Designing a minibinder against a DUF6795 domain

The binder covers a stretch of strands and their neighbouring loops on a DUF6795 domain-containing protein from Cellvibrionaceae. This surface mixes glycines and hydrophobic side chains with charged ones, and it faces a helical minibinder of 94 residues.

Target sequence: MSLFFGEKNKVEAVLFSPLEGQLTFNGKPASGAKLKLWLAWKDQEGENEYFTADENGYFSIPKKTVVYDENPLFQISIGQMITVDFDGQEYLIWKGGKSTTHLYGELGGRPKNLTCELTKEEMDAHLEHALLETLCEWSELTKEMEK

Starting design: MTLRKALFYFTIFVKWEFKDSSKFKMKAVRLLQSTTVKYADKNITDLKEIEAILEDVFADIQDLIEESPPEERESNKKLLKRVKKKTRKKVRAN

Predicted complex (target, then binder):
Amino acid sequence: MSLFFGEKNKVEAVLFSPLEGQLTFNGKPASGAKLKLWLAWKDQEGENEYFTADENGYFSIPKKTVVYDENPLFQISIGQMITVDFDGQEYLIWKGGKSTTHLYGELGGRPKNLTCELTKEEMDAHLEHALLETLCEWSELTKEMEK
Amino acid sequence: MTLRKALFYFTIFVKWEFKDSSKFKMKAVRLLQSTTVKYADKNITDLKEIEAILEDVFADIQDLIEESPPEERESNKKLLKRVKKKTRKKVRAN
């Protein structure tokens, strides 16, 4: 009799690492701007979640995780997008893609003093750890490896 | 560059560009997943071989566009053209 089934069929995946910062428009806080986080990790439609920046343009998106059955024949593909609605206009600020499931897999760390200027025309590419294009800028990355 | 990485990039670009075309996106992603499984036990790293397989997948996705409602075809063609360009650039850069 086997009371212990030692195989773990399920793993936890970090679909989106915690992200916080300030939204600005022409250098001024984008007070009350609405953020839409779109996450697509299956072959179905992505899922949206909504957040609101405060009166000073600060937002906070918590860690998003799922538990799934790991399949070694499939490569998990986590697509990420953040769009911002401010004063009736929509701005794309973050396009992410990764096949890793660990925390902070997007940048290899937690960005500090993150600012996203909505009027910025070109995204910067950050390709060391994941496929990432973003308007957002930060002063440093805190290298926290929790896995 | 490996075929597995190339298919991953292709899949992400499909998800990004077809975000609002959900039925077509789902079909394209499923085709990419099936291709990934087909080659799962192989480590293809030859660039010419990777590109040949990608061009076959591009053609299959193009066939999916022709099966779409007529009003969606032109939009999906434009999006696929962008995805193909991004994928080729990423594969050749690595």

All structures and changes in binding described here are computed, not measured. Each trial makes a mutation in the binder and compares the result with the working design, the best one so far.

Q: Binder Val37, in helix 2, rests against the target's Leu73 and Phe74. How does V37L affect predicted recognition of the target?

A: Predicted recognition suffers badly. Leucine only grazes Leu73 and loses Phe74. Both side chains are hydrophobic, so the longer one probably has the wrong shape for this spot.

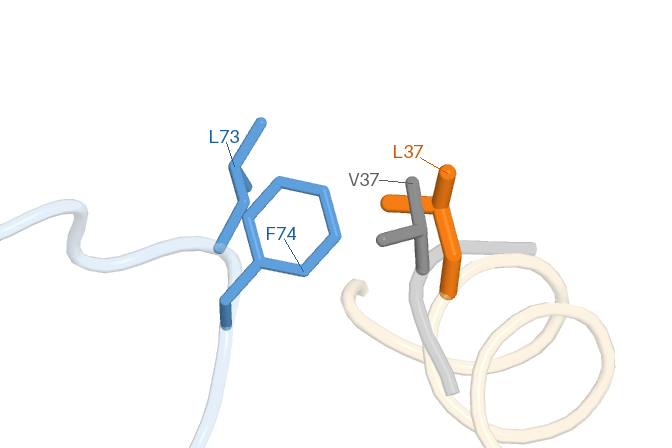
V37L beside the target's Leu73 and Phe74, with the old side chain gray, the new one orange and target residues blue. Each close-up shows one of several predicted models, with close polar atoms joined by dashes; a bond that most other predictions lack is treated as absent in the text.

Q: Binder Phe13, in helix 1, lies against the target's Leu131. Would the F13S variant be expected to bind better or worse than the working design?

A: Far worse, and the model cannot place the binder with confidence. A small polar serine presumably cannot cover the leucine as an aromatic ring does.

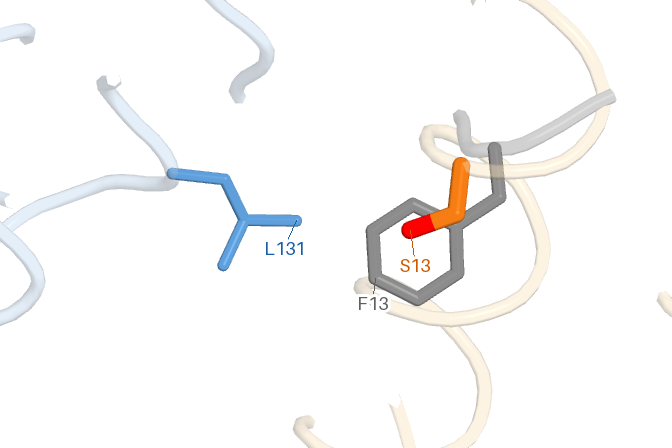
F13S beside the target's Leu131.

Q: Binder Ala40, in a loop, touches the target's Leu73. Is the A40W variant predicted to be a poorer binder?

A: Yes, much poorer. Tryptophan contacts the target's Pro72, Leu73 and Gln75 and hydrogen-bonds to the Pro72 backbone. These added contacts do not explain the loss, though fitting in such a bulky ring may strain the binder's loop.

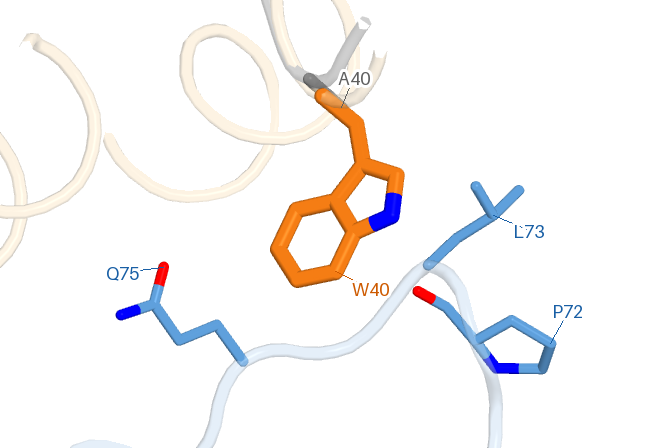
A40W with the target's Pro72, Leu73 and Gln75.

Q: Binder Phe8, in helix 1, sits against the target's Ser77, Lys98 and Ser99. Does F8E give better predicted affinity?

A: No, far poorer, and no reliable bound arrangement emerges. Even with a target lysine nearby, the site seems to need a broad nonpolar face more than a negative charge, which is costly to bury.

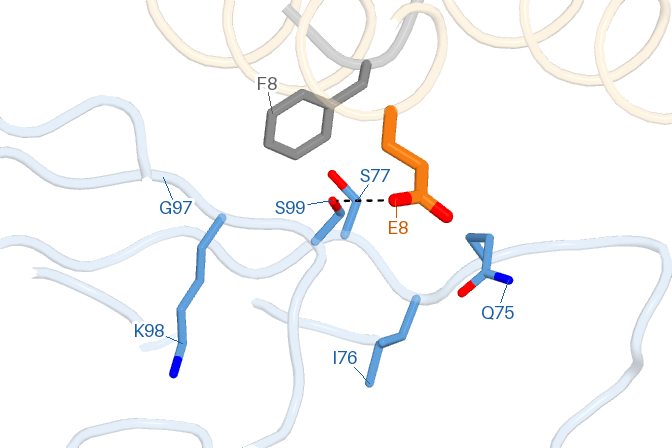
F8E near the target's Ser77, Gly97, Lys98 and Ser99.

Q: Binder Lys15, in helix 1, hydrogen-bonds to the backbone of the target's Ala40 and Ser77. What does K15M do to modelled recognition?

A: It improves, and K15M joins the working design. Methionine nestles against the target's Ala40, Ser77 and Ile78. Elsewhere, binder Lys25 gains a hydrogen bond to the target's Gln44 backbone, while binder Phe8 and Ile12 lose touch with Ser77. Methionine probably offers lysine's slender reach without the cost of burying a charge.

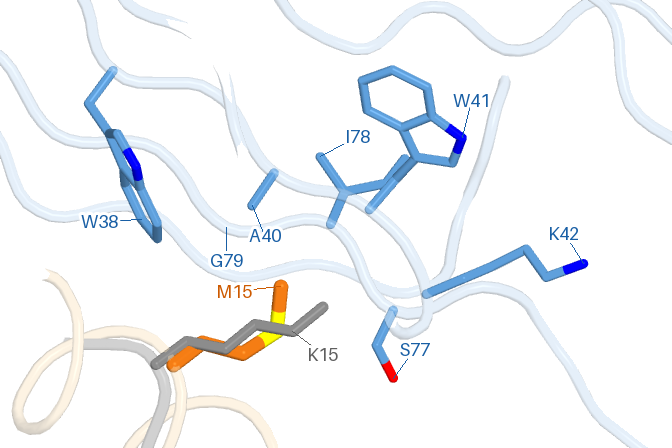
K15M among the target's Ala40, Ser77 and Ile78.

Q: Binder Trp16, in helix 1, contacts the target's Met81, Lys95, Gly96 and Leu131 and hydrogen-bonds to the Gly96 backbone. Should W16F bind better or worse, according to the prediction?

A: Much worse, with the binder's position left uncertain. Phenylalanine is smaller and lacks tryptophan's ring NH, so the cause could be lost surface, the lost hydrogen bond or both.

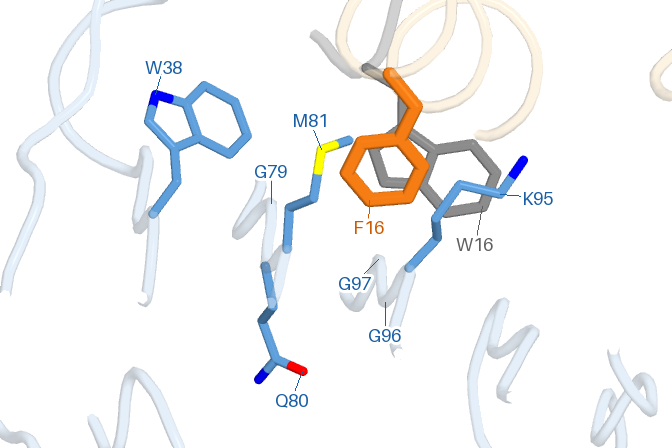
W16F near the target's Met81, Lys95 and Gly96.

Q: Binder Ile12, in helix 1, lies over the target's Gly97 and Leu131. Is I12S a poorer binder in the model?

A: Yes, it is poorer. Serine only brushes those residues, although binder Met15 gains contact with the target's Gly79. Glycine leaves the strand's backbone exposed, and a sizeable nonpolar side chain likely covers it, and the nearby leucine, better than a polar one.

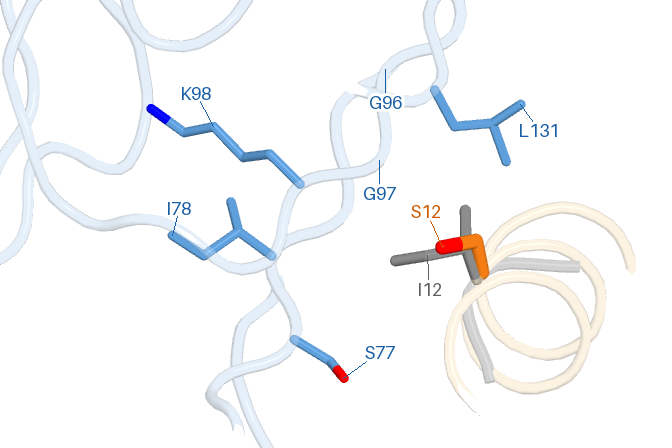
I12S beside the target's Gly97 and Leu131.

Q: The binder's new Met15 touches the target's Ala40, Ser77 and Ile78. Does M15L raise predicted affinity?

A: No, it lowers it. Leucine merely skims these residues and the target's Trp38, Lys42 and Gly79, and binder Lys25 loses its bond to the Gln44 backbone. Being hydrophobic is apparently not enough here, and methionine's unbranched, flexible chain may reach where leucine cannot.

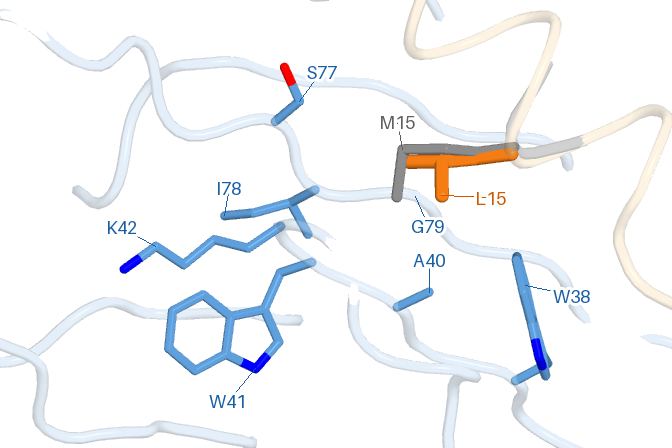
M15L among the target's Trp38, Ala40, Lys42, Ser77, Ile78 and Gly79.

Q: In the working design, binder Met26 in helix 2 leans on the target's Glu45. What is the predicted effect of M26F on recognition?

A: Recognition is expected to suffer. Phenylalanine contacts the target's Asp43 instead. That shift does not clearly explain the loss, but a rigid ring may adapt less well than methionine to this acidic loop.

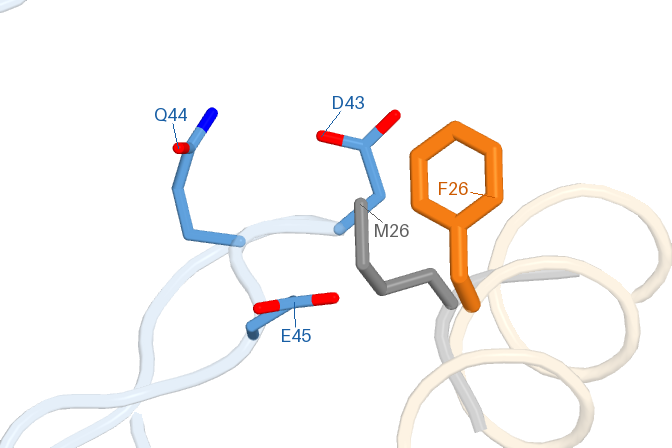
M26F beside the target's Asp43, Gln44 and Glu45.

Q: Binder Lys90, in helix 4, makes only glancing contact with the target's Leu127 and Leu131. Would K90Y be predicted to bind better or worse?

A: Better, so K90Y is carried forward alongside K15M. Tyrosine settles against both leucines and hydrogen-bonds to the target's Glu133, which also gains a salt bridge with binder Lys86. Tyrosine plausibly suits this mixed patch because its ring covers the nonpolar side chains while its hydroxyl meets the acid.

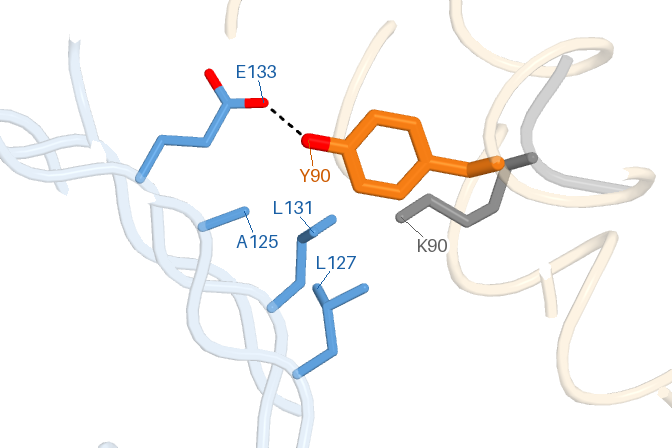
K90Y with the target's Leu127, Leu131 and Glu133.

Q: Binder Thr36, in helix 2, has no lasting contact with the target. Is T36Q expected to be a poorer binder?

A: No, an equivalent one, and the working design keeps threonine. Glutamine reaches the target's Phe74, but a flexible polar side chain touching this ring seems to add little.

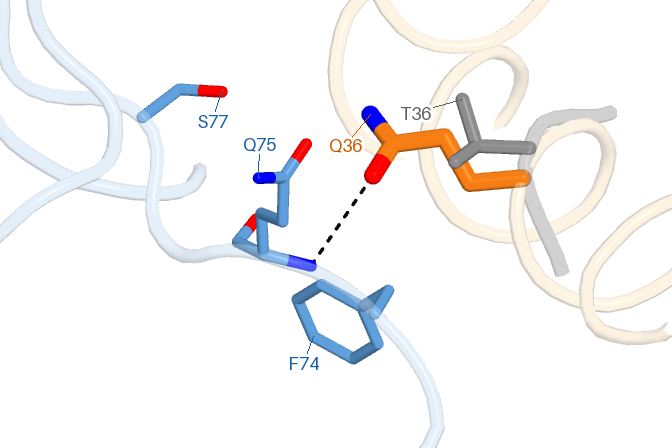
T36Q near the target's Phe74, Gln75 and Ser77.

Q: Asn94, in the loop that ends the binder, just brushes the target's Leu127. Does N94V give better computed affinity?

A: No, about equal, so it is not kept. Valine makes no stable contact with the target. The chain's end may be too mobile to exploit the nearby leucine.

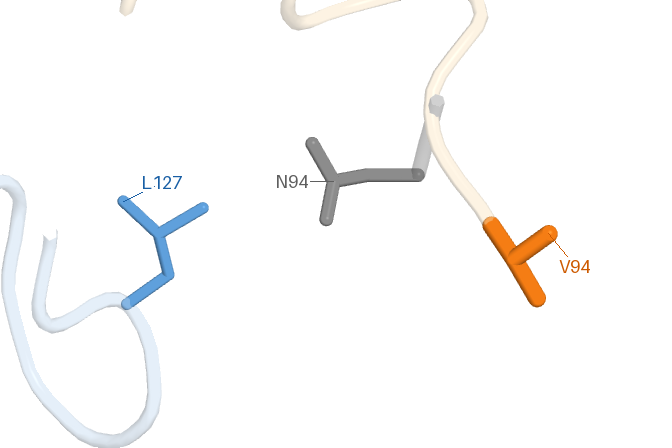
N94V near the target's Leu127.

Q: Binder Lys48, in helix 3, makes no consistent contact with the target. How does K48E change predicted recognition?

A: It looks essentially the same, and lysine stays. Glutamate does not engage the target either, which likely explains why reversing the charge matters so little.

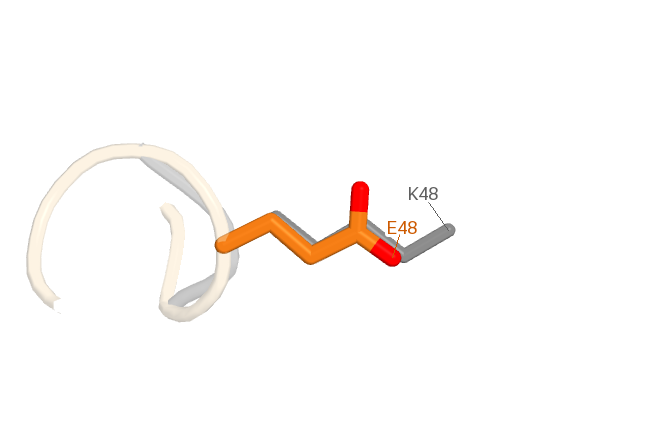
K48E, with no target residue close enough to be drawn.

Q: Binder Ile12 still covers the target's Gly97 and Leu131. Would I12N be expected to bind better or worse?

A: Worse. Asparagine keeps those contacts, while binder Val37 loses its hold on the target's Phe74. Together with the serine result, this suggests that position 12 needs nonpolar character as well as enough size to touch the target.

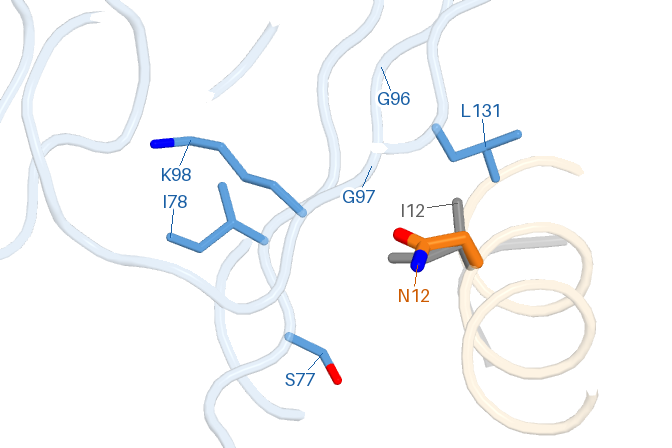
I12N beside the target's Gly97 and Leu131.

Q: Binder Ser22, in helix 2, rests on the target's Glu45. Is S22P a poorer binder by prediction?

A: No, it is comparable, and it is not adopted. Proline still touches Glu45. It often disrupts helices, but is probably tolerated here because it sits near the start of one.

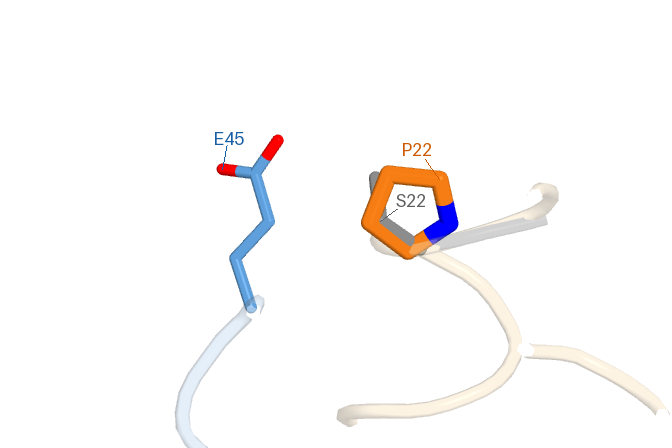
S22P beside the target's Glu45.

Q: Binder Arg30, in helix 2, lies against the target's Asp43 and forms a salt bridge with it. Does R30N improve predicted affinity?

A: No, it stays about level, and arginine remains. Asparagine loses the bridge and hardly reaches Asp43. The charge pair may be worth little because water competes for both partners.

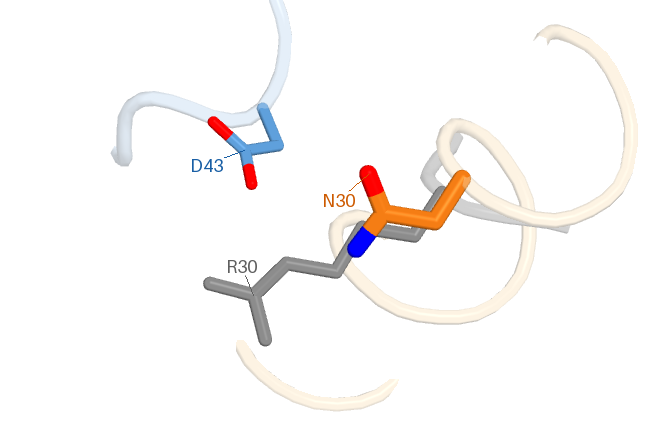
R30N beside the target's Asp43.

Q: Binder Lys86, in helix 4, forms a salt bridge with the target's Glu133 but also sits near the like-charged Lys95 of the target. What does K86N do to modelled recognition?

A: It is essentially unchanged, so lysine is retained. Asparagine has no persistent target contact, and losing an attraction and a repulsion together may cancel out. This also hints that the benefit of K90Y comes mainly from the tyrosine itself.

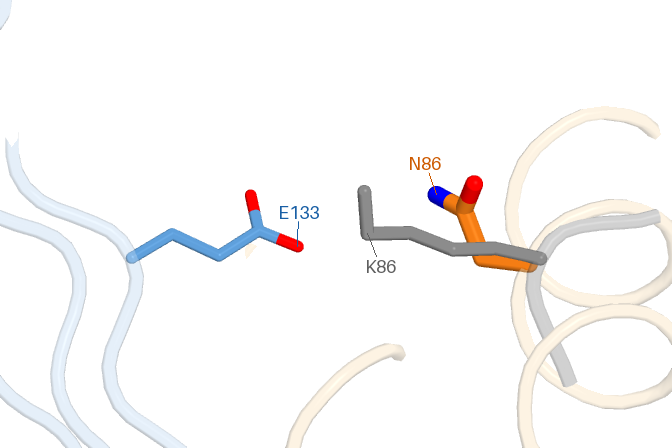
K86N near the target's Glu133.

The best design overall carries K15M/K90Y. It is predicted to bind far better than the starting design, and its interface is modelled with confidence.

Final design: MTLRKALFYFTIFVMWEFKDSSKFKMKAVRLLQSTTVKYADKNITDLKEIEAILEDVFADIQDLIEESPPEERESNKKLLKRVKKKTRKYVRAN

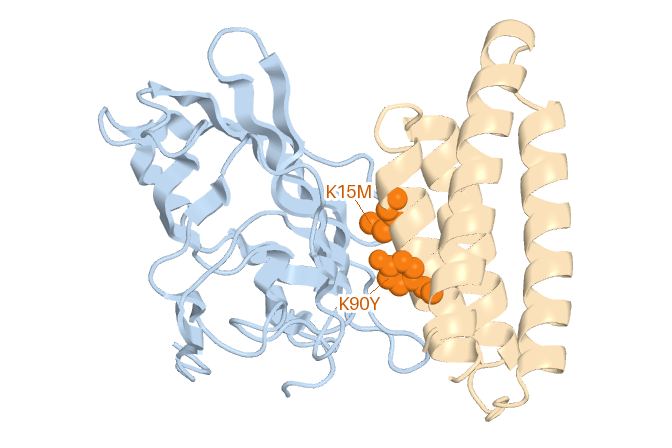
The whole final complex, with the target pale blue, the binder pale orange and the side chains that differ from the start as orange spheres.

For this target, the predictions favor a largely nonpolar face on binder helix 1, laid across the target's Gly96, Gly97 and Leu131. That means large aromatic rings at binder positions 8 and 13, a hydrophobic side chain such as isoleucine at 12, and tryptophan at 16, where it bonds to the Gly96 backbone. At binder position 15 they favor slender, uncharged methionine against the target's Ala40 and Ser77. At 90 they favor tyrosine, spanning the target's Leu127, Leu131 and Glu133.

Near the target's Leu73 and Phe74, the model prefers the binder's compact Val37 and Ala40, and beside the acidic loop it prefers flexible Met26. Binder positions 22, 30, 36, 48, 86 and 94 tolerate the substitutions tried, even those that remove a salt bridge. The predictions argue against polar replacements at 8, 12 and 13, a smaller ring at 16, leucine at 15, and added bulk at 26, 37 or 40.